# Replacements in a nanobody directed at a SapC family protein

The surface covered by this nanobody, on a SapC family protein from Sphingomonadales, combined a helical face, short stretches of strand and loops bearing glutamates. All structures and binding outcomes described here were computed, and none was measured.

Target: MADQLVALNSHEHRSLRLRQRHSEAAHFTEIMPSEFAGAAASCPILLAKSPETGAFYVGAMFGFKPGENLLSDHRDGAAPTYRTLDQQREGFYVSEDEIAIDPTCPRFSEYEGELLFDMDGRPATPLRHIRRVLTQLVTGKHESETFTATLLRLKLIEPIDISLNFDDGEKLVLQGLYTVSLDTVNELEDSAVLDLFRKGYLQLIYTMVGSLKHVSALAHIRNHRLSRAA

Starting nanobody: QVQLVESGGGLVQPGGSLRLSCVASGFTLSRYSMNWFRQAPGKEREFVAGVRAVGGETYYADSVKGRFTVSRDDAKNTVYLQMNSLKPEDTGVYYCKRGGGVGFVYLWGQGTQVTVSS

Predicted structure:
């Protein structure tokens, strides 16, 4: 892909607007620790390895296959979709200490939506929100790396095999996913447990593990869609 | 100017060693995970090795594990790739990449050629 990103500035983009449109999250989308609580209301939260580097990261599951989102609200009126920070920043990028944009992103318009800049060239409400989202992504990346490094150092990460059978006879085996072993957490020395507690990591761990019940909820939604199509 | 510049490539015999350097300018290296990729002619870029900013954790592709060592010297704004026991399969252009993430602009170096000739 050619580099199409341009620096956002109040002069060149004074008429640029942001539409209220939202792309669906990919079936498995990286989230920051600050997102765990919101995502856990509807999404399984799991670890996976980066296909590029093999490094662990944490994601929210929205579907079982590439291209699938079972939590989208555009057909059967299912529960509202949690919107990740990645979805919220769509079209906007951090470039050192500046914001860059992809001007071909469908969120941008000169005719529809709210202006990014006010009449004085200052950030308007939608751009102020984007700045907060991008700041949360920058801070969250470091927090996520610290969290996953701690899990790895304490050997708390374990693989999880998820096998699903659907009403149409399809069988899905989800591979390359990981969770936290609560048995291993229970066997940690007291000082390690206290450290996890003081850093707020126990909260993140229990949120992740508790969220796994949503796998069956996603499977139910998928089967419901299959029965309606029949 | 924000950039990454690789150096240290060259021609080496199988079994030999090379040390690649990646010097960052225009930003503070210590805030970023740094990765090495390589690209052989006619192939896609592939991950080689990386080092995280936090904790210094290192990662290696299976094909280089045990032979290559990645390290960082944040005081010199430099990342290194020590390549030992080189094989003809290691031939390619080696690129340094500033760790990408959700919402970050990618930053790649220009690359340095490594040729392992039998």
């Amino acid at each position: 892909m050619a580099d199409q990103l341009v620096a956002l500035n109040s002069h060149e983009h004074r008429s640029l607007r942001l539409r209220q449109r939202h792309s669906e999250a990919a079936h498995f989308t990286e989230i920051m620790p600050s997102e765990f609580a919101g995502a856990a209301a509807s999404c399984p939260i799991l670890l996976a390895k980066s296909p590029e580097t093999g490094a662990f990261y944490v994601g929210a599951m929205f579907g079982f296959k590439p291209g699938e989102n079972l939590l989208s609200d555009h057909r059967d009126g299912a529960a509202p979709t949690y919107r990740t920070l990645d979805q919220q920043r769509e079209g906007f990028y951090v470039s050192e200490d500046e914001i860059a944009i992809d001007p071909t992103c469908p969120r941008f318009s000169e005719y529809e939506g709210e202006l990014l800049f006010d009449m004085d060239g200052r950030p308007a409400t939608p751009l102020r929100h984007i700045r907060r989202v991008l700041t949360q992504l920058v801070t969250g990346k470091h927090e996520s790396e610290t969290f996953t490094a701690t899990l790895l150092r304490l050997k708390l990460i374990e693989p999880i095999d998820i096998s699903l059978n659907f009403d149409d006879g399809e069988k899905l085996v989800l591979q390359g996913l990981y969770t936290v072993s609560l048995d291993t957490v229970n066997e940690l020395e007291d000082s390690a447990v206290l450290d996890l507690f003081r850093k707020g990591y126990l909260q993140l761990i229990y949120t992740m593990v508790g969220s796994l019940k949503h796998v069956s909820a996603l499977a139910h939604i998928r089967n419901h869609r299959l029965s309606r199509a029949a | 100017q924000v950039q990454l510049v690789e150096s240290g490539g060259g021609l080496v015999q199988p079994g030999g060693s090379l040390r690649l350097s990646c010097v960052a300018s225009g930003f503070t290296l210590s805030r970023y995970s740094m990765n090495w990729f390589r690209q052989a002619p006619g192939k896609e870029r592939e991950f080689v090795a990386g080092v995280r900013a936090v904790g210094g954790e290192t990662y290696y592709a299976d094909s280089v594990k045990g032979r290559f060592t990645v390290s960082r010297d944040d005081a010199k704004n430099t990342v290194y790739l020590q390549m030992n026991s080189l094989k003809p399969e290691d031939t390619g252009v080696y690129y340094c990449k500033r760790g990408g993430g959700v919402g970050f602009v990618y930053l790649w170096g220009q690359g340095t050629q490594v040729t392992v000739s039998s």

Numbering runs sequentially along each chain and follows no antibody scheme. At the start, the binder's CDR1 and CDR2 loops met the target helix around H142 and E145, CDR3 paired with the backbone of target V94, and framework residues covered target E52 and T53. Each mutant was made from the incumbent, the best design so far, and compared with it.

## 1. V54P

Binder V54, in CDR2, lay against target E145 and T146. With proline there, predicted affinity decreased. The mutant could not be placed reliably on the target, perhaps because proline restricts the backbone and removes an amide hydrogen, distorting the loop.

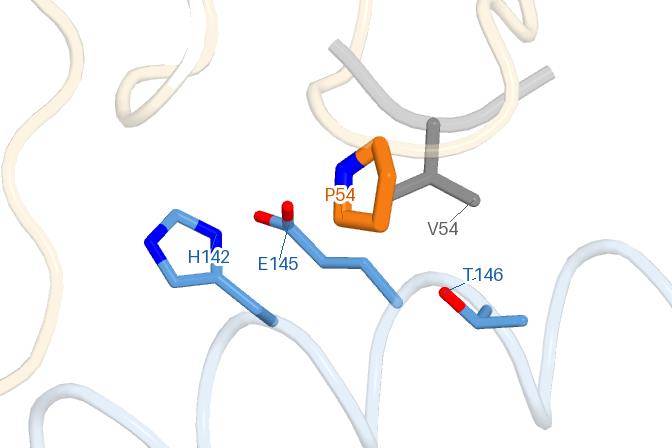
V54P near target H142, E145 and T146, with the old side chain gray, the new one orange and target residues blue, as in all close-ups. Dashes in these pictures mark polar contacts in a single prediction; only those that persist from model to model count as bonds in the text.

## 2. S33L/Y59R

In CDR1, S33 hydrogen-bonded to target E145, while Y59 in CDR2 rested on target G54 and A55. The mutant came out far behind in the prediction and had no dependable binding orientation. Leucine cannot supply serine's hydrogen bond, and arginine substitutes a flexible charge for an aromatic ring, so either could have been responsible.

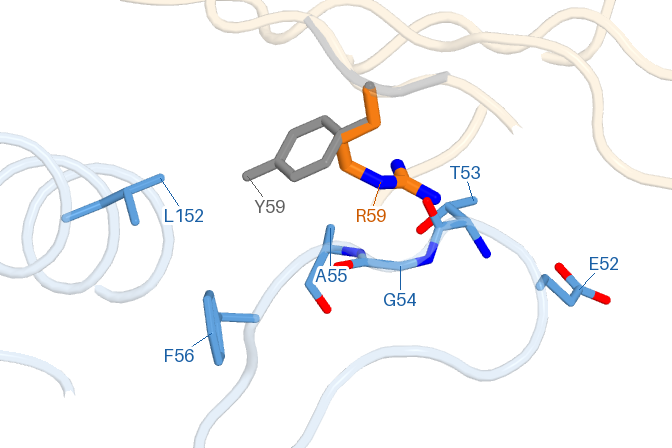
Y59R laid onto the earlier design's pose, near target T53, G54, A55 and F56.

## 3. L29I/F104Q

L29 in CDR1 had no persistent target contact, and F104 in CDR3 touched target V138. Predicted affinity increased greatly, making this mutant the incumbent.

I29 still lacked a partner, and Q104 kept the V138 contact. Binder Y32 and R98 gained hydrogen bonds to target E96 and S95, respectively, while binder V2 left E96. A polar amide may have suited the site better than a bulky ring, but this pair alone could not apportion the credit.

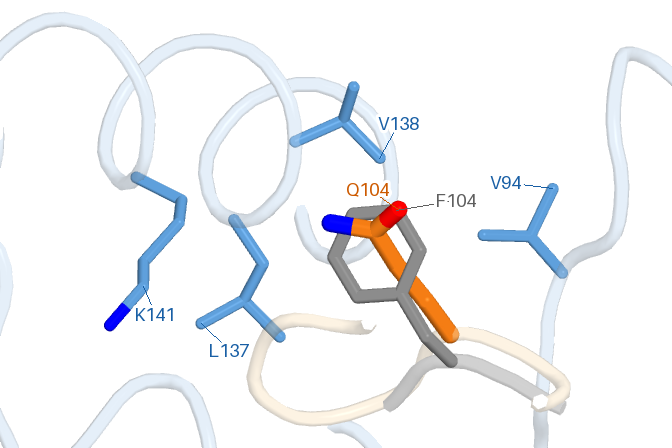
F104Q beside target V94, L137, V138 and K141.

## 4. G55T

G55 in CDR2 made no lasting contact with the target. Threonine left predicted affinity about the same and was not kept. It grazed target T146, while binder R52 lost its hydrogen bonds to the target backbone and binder F47 lost touch with target E52. Those contacts apparently could shift at little net cost.

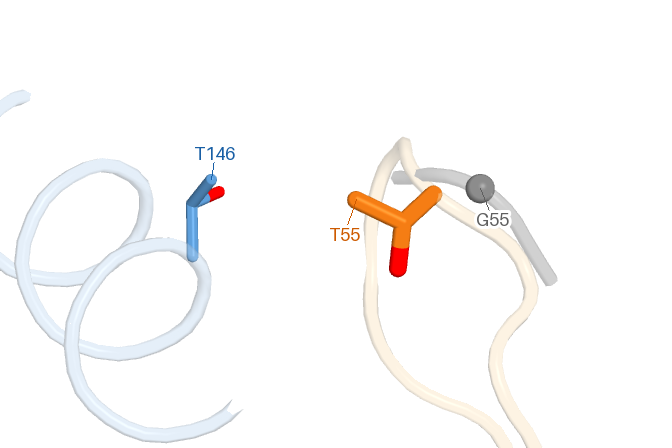
G55T near target T146, with the old binder laid onto the new pose.

## 5. V102A

V102 in CDR3 nestled among target E30, D86 and L137. Computed binding went down with alanine. The smaller residue touched L137 and K141 but no longer reached E30 or D86, suggesting that valine's branched side chain filled useful space.

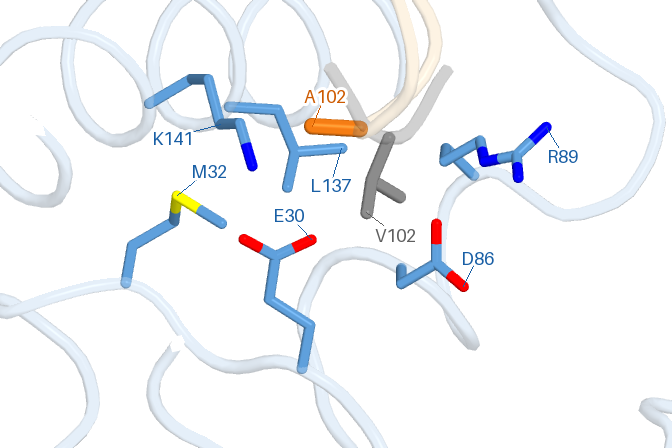
V102A among target E30, D86, L137 and K141.

## 6. S33K

The hydroxyl of binder S33 was hydrogen-bonded to target E145. The lysine mutant underperformed severely in silico, and its position on the target was uncertain. Although lysine complements glutamate in charge, it was probably too long for this site. A need for a small residue would also fit the earlier mutant containing S33L.

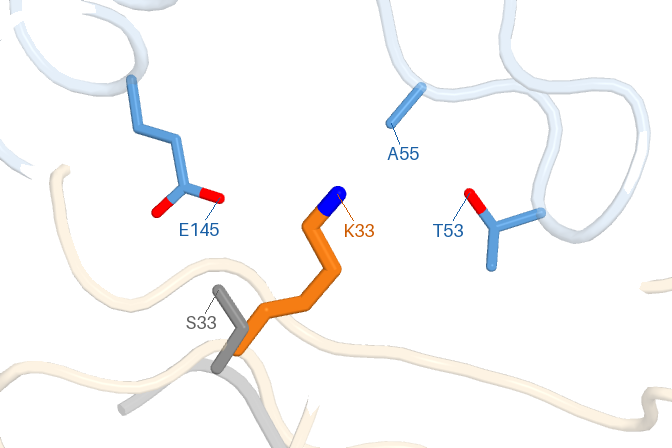
S33K near target T53, A55 and E145.

## 7. G101L

G101 in CDR3 only brushed target K141. Predicted affinity was far lower with leucine, and no reliable complex emerged. The loop may have needed glycine's backbone freedom or lacked room for a side chain, constraints that direct contacts would not reveal.

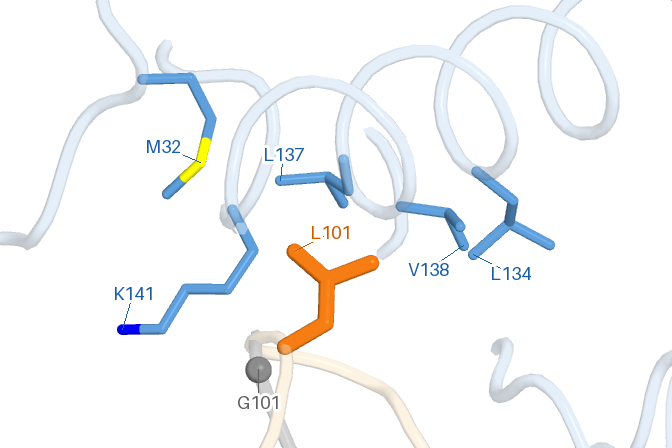
G101L near target M32, L134, L137, V138 and K141.

## 8. R52Y

R52 in CDR2 lay along target E145 and hydrogen-bonded to T148 and the backbones of F56 and E145. The tyrosine mutant came out ahead in the prediction and became the incumbent.

Y52 kept the F56 bond and contacted target E145, A149 and L152. Binder V2, R31 and E57 picked up target E96, H142 and R153, respectively, while the hydrogen bonds gained in mutant 3 disappeared. The benefit could have come from the ring's fit against the helix or from no longer confining a long, charged side chain there.

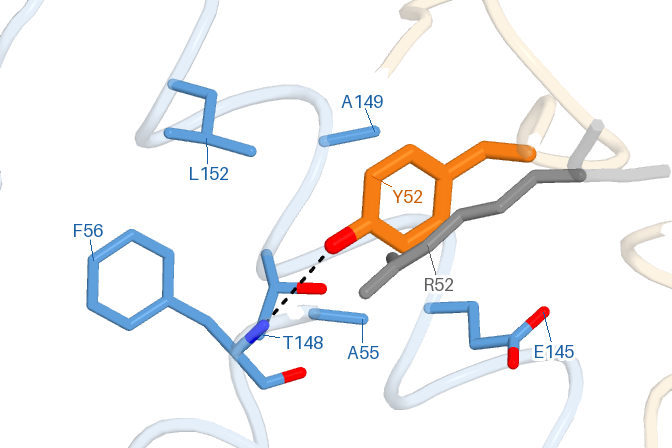
R52Y beside target F56, E145, T148, A149 and L152.

## 9. A53S/E57I

Within CDR2, A53 lightly touched target H142 and E145, and E57 leaned on target A149 and R153. Computed binding went up, and both replacements were carried forward.

S53 hydrogen-bonded to H142 and E145, I57 sat against A149, and binder Y52 added contacts with target A55 and T148. A hydroxyl facing polar residues and a hydrocarbon facing alanine were both plausible matches, though their contributions were not separated.

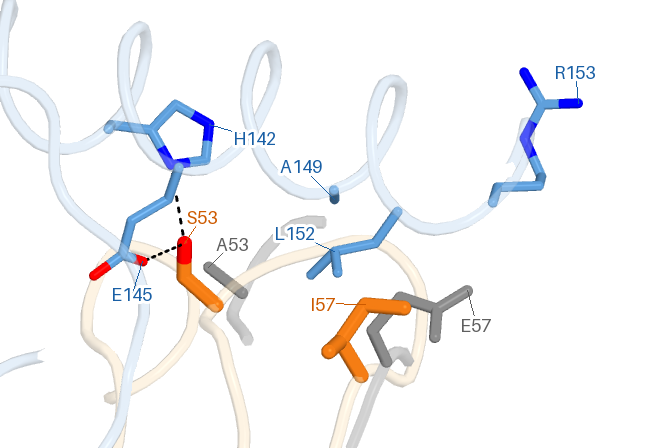
A53S and E57I along target H142, E145, A149, L152 and R153.

## 10. G55T/G100L

Neither G55 in CDR2 nor G100 in CDR3 consistently touched the target. Predicted affinity decreased sharply. T55 reached target A149, L100 found no partner, and binder Y52 lost its bond to target F56 and its contact with T148. Because G55T had been neutral in an earlier incumbent, a disturbance of CDR3 by leucine seemed plausible, but G100L was not tested alone.

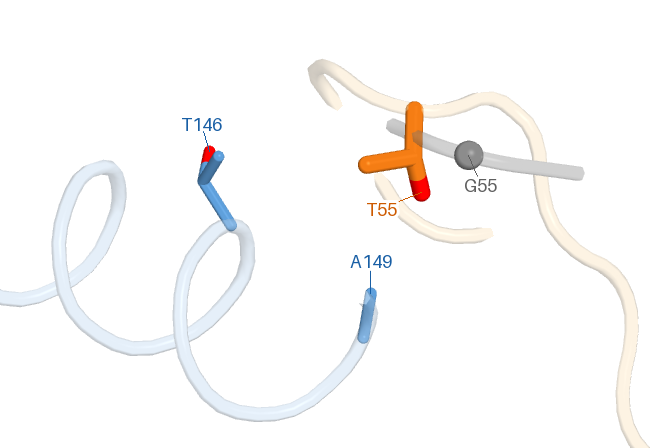
G55T beside target T146 and A149.

## 11. Y106D

Y106 in CDR3 had no regular partner on the target. The aspartate mutant outperformed the incumbent in silico and took its place. D106 likewise made no lasting contact, although binder R31 regained a backbone hydrogen bond to target H142 that had lapsed in mutant 9. The contacts offered no clear explanation for the gain.

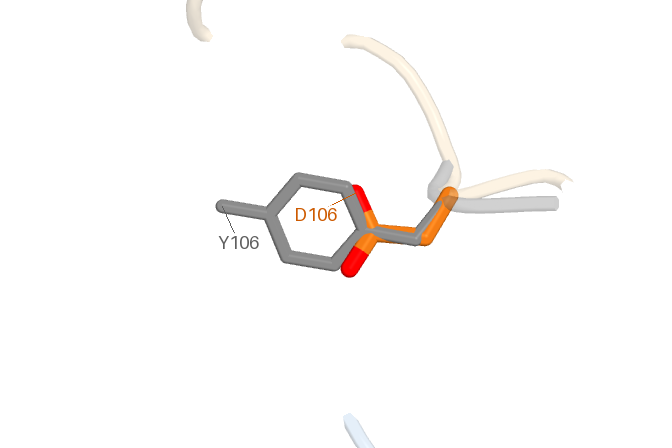
Y106D, with no target residue close enough to be drawn.

## 12. Y52S

Binder Y52 touched target A55, T148 and L152 and hydrogen-bonded to the F56 backbone. With serine, computed binding was essentially unchanged, so tyrosine stayed.

S52 had no stable target contact, while neighbouring binder residues adjusted, V54 meeting target E145 and Y59 trading target T53 for G54. The ring thus seemed dispensable in this background, and the earlier gain from R52Y may have owed more to removing arginine.

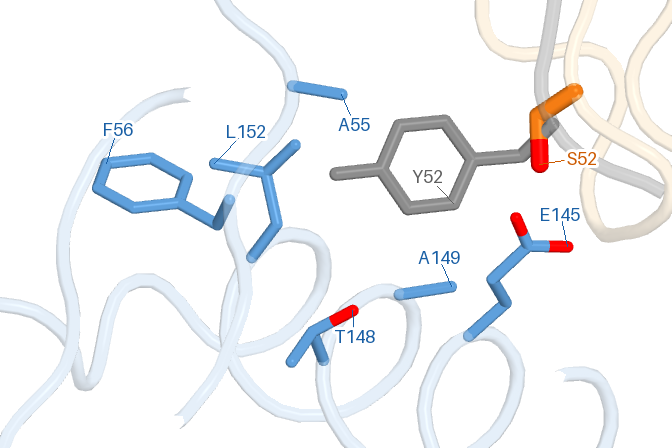
Y52S near target A55, F56, T148 and L152.

## 13. Q104F

Binder Q104 rested against target V138, and this replacement restored the starting residue. Predicted affinity was lower. Phenylalanine touched more of the target, reaching V94, V138 and K141, but the bond from binder R31 to target H142 was lost. With I29 still present, the reversal supported a contribution from glutamine in mutant 3. The ring may have altered how the loops seated.

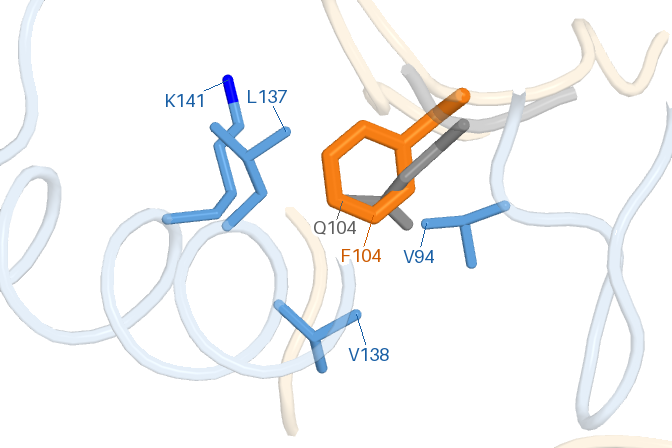
Q104F beside target V94, L137, V138 and K141.

## 14. S53W

S53 in CDR2 formed a hydrogen bond with target E145. Tryptophan came out behind in the prediction. It lay against H142 and E145 without that bond, and binder Y52 and Y59 lost contacts around target T53, A55 and F56. The large indole probably displaced CDR2 where alanine and serine had fitted.

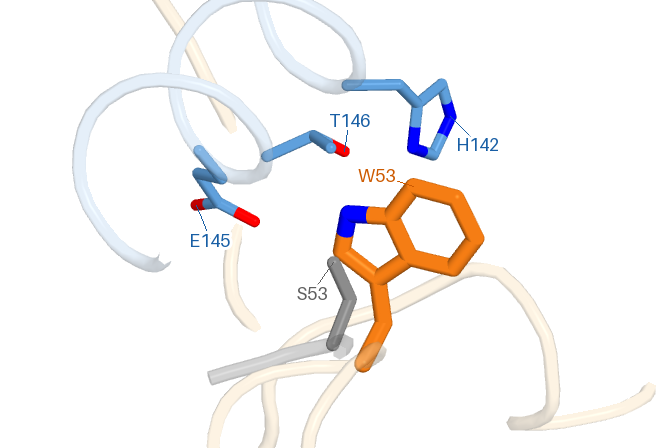
S53W near target H142, E145 and T146.

## 15. K97G

At the base of CDR3, K97 formed a salt bridge with target E52. Computed binding went down steeply with glycine, and the nanobody had no well-defined placement. Losing the charge pair was a likely cause, although glycine might also have loosened the base of the loop.

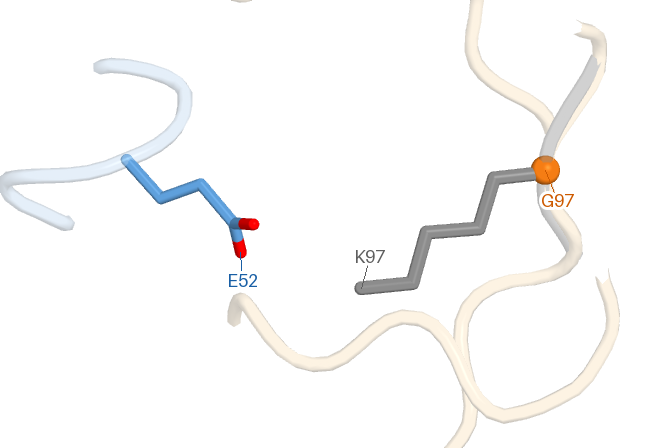
K97G laid onto the earlier design's pose, beside target E52.

## 16. R31Y

R31 in CDR1 hydrogen-bonded through its backbone to target H142. The tyrosine mutant finished about level in the prediction and was not adopted. Y31 made only glancing contact with H142, suggesting that neither the arginine side chain nor that bond was essential.

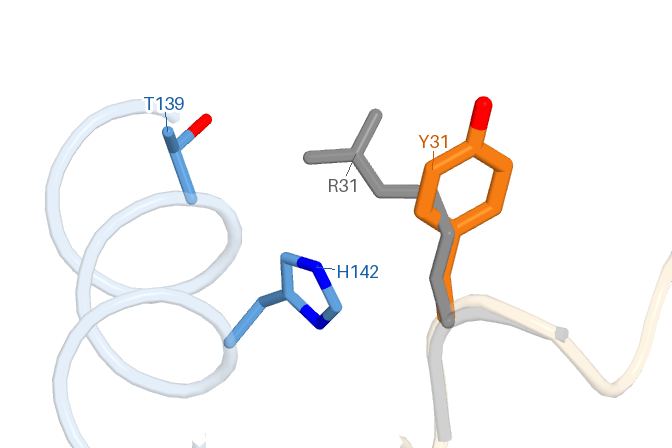
R31Y near target T139 and H142.

## 17. Y52I/Q104R

Binder Y52 engaged target A55, F56, T148 and L152, while binder Q104 touched target V138. The double mutant underperformed in silico. I52 merely skimmed target E145 and A149, whereas R104 stayed against V138 and added a hydrogen bond to its backbone. Since serine had been tolerated at position 52, loss of the ring seemed an insufficient explanation. Isoleucine's branching or arginine's charge could have been at fault.

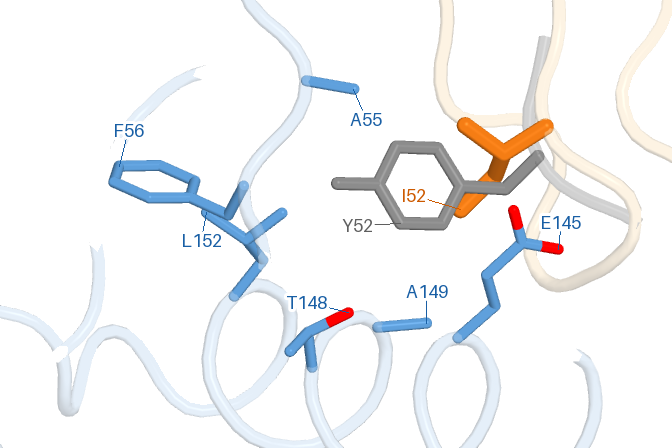
Y52I near target A55, F56, E145, A149 and L152.

## The final design and what the target wants

The best design was mutant 11, carrying L29I/R52Y/A53S/E57I/F104Q/Y106D. Its predicted affinity was far higher than that of the starting nanobody, and its interface was modelled with confidence.

Final nanobody: QVQLVESGGGLVQPGGSLRLSCVASGFTISRYSMNWFRQAPGKEREFVAGVYSVGGITYYADSVKGRFTVSRDDAKNTVYLQMNSLKPEDTGVYYCKRGGGVGQVDLWGQGTQVTVSS

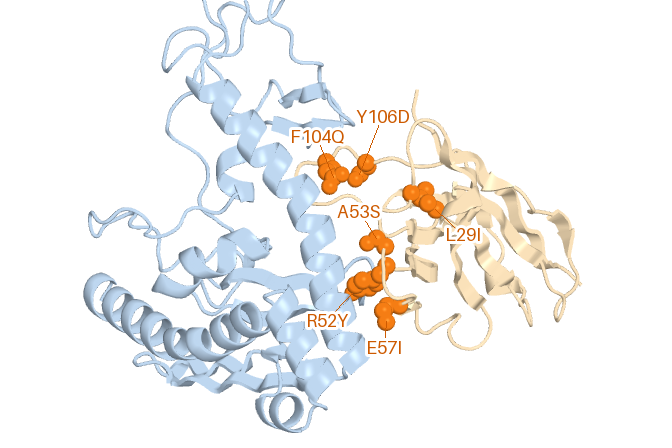
The final complex, with the target pale blue, the binder pale orange and side chains that differ from the start as orange spheres.

Along the target helix, the predictions favored small hydrogen-bonding residues at binder positions 33 and 53, both facing target E145. Binder V54 and I57 supplied hydrophobic contact nearby, though I57 was only tested together with S53. Tyrosine was preferred to arginine at position 52, where serine later did about as well.

At the acidic loops, the favored design paired binder K97 with target E52 and binder R98 with target E96, while binder F37, F47 and Y59 covered the target stretch from E52 to A55. Of these, only K97 was replaced on its own. In CDR3, G103 and V105 bonded through their backbones to target V94, and the predictions preferred glycine at 101, valine at 102, glutamine at 104 and, without direct contact, aspartate at 106.

The predictions argued against bulk at binder positions 33, 53 and 101, proline at 54, alanine at 102 and removal of the lysine at 97, as well as the combinations G55T/G100L and Y52I/Q104R. Overall, they favored compact polar side chains at the helix, preserved charge pairing at the loops and a CDR3 that kept its glycines.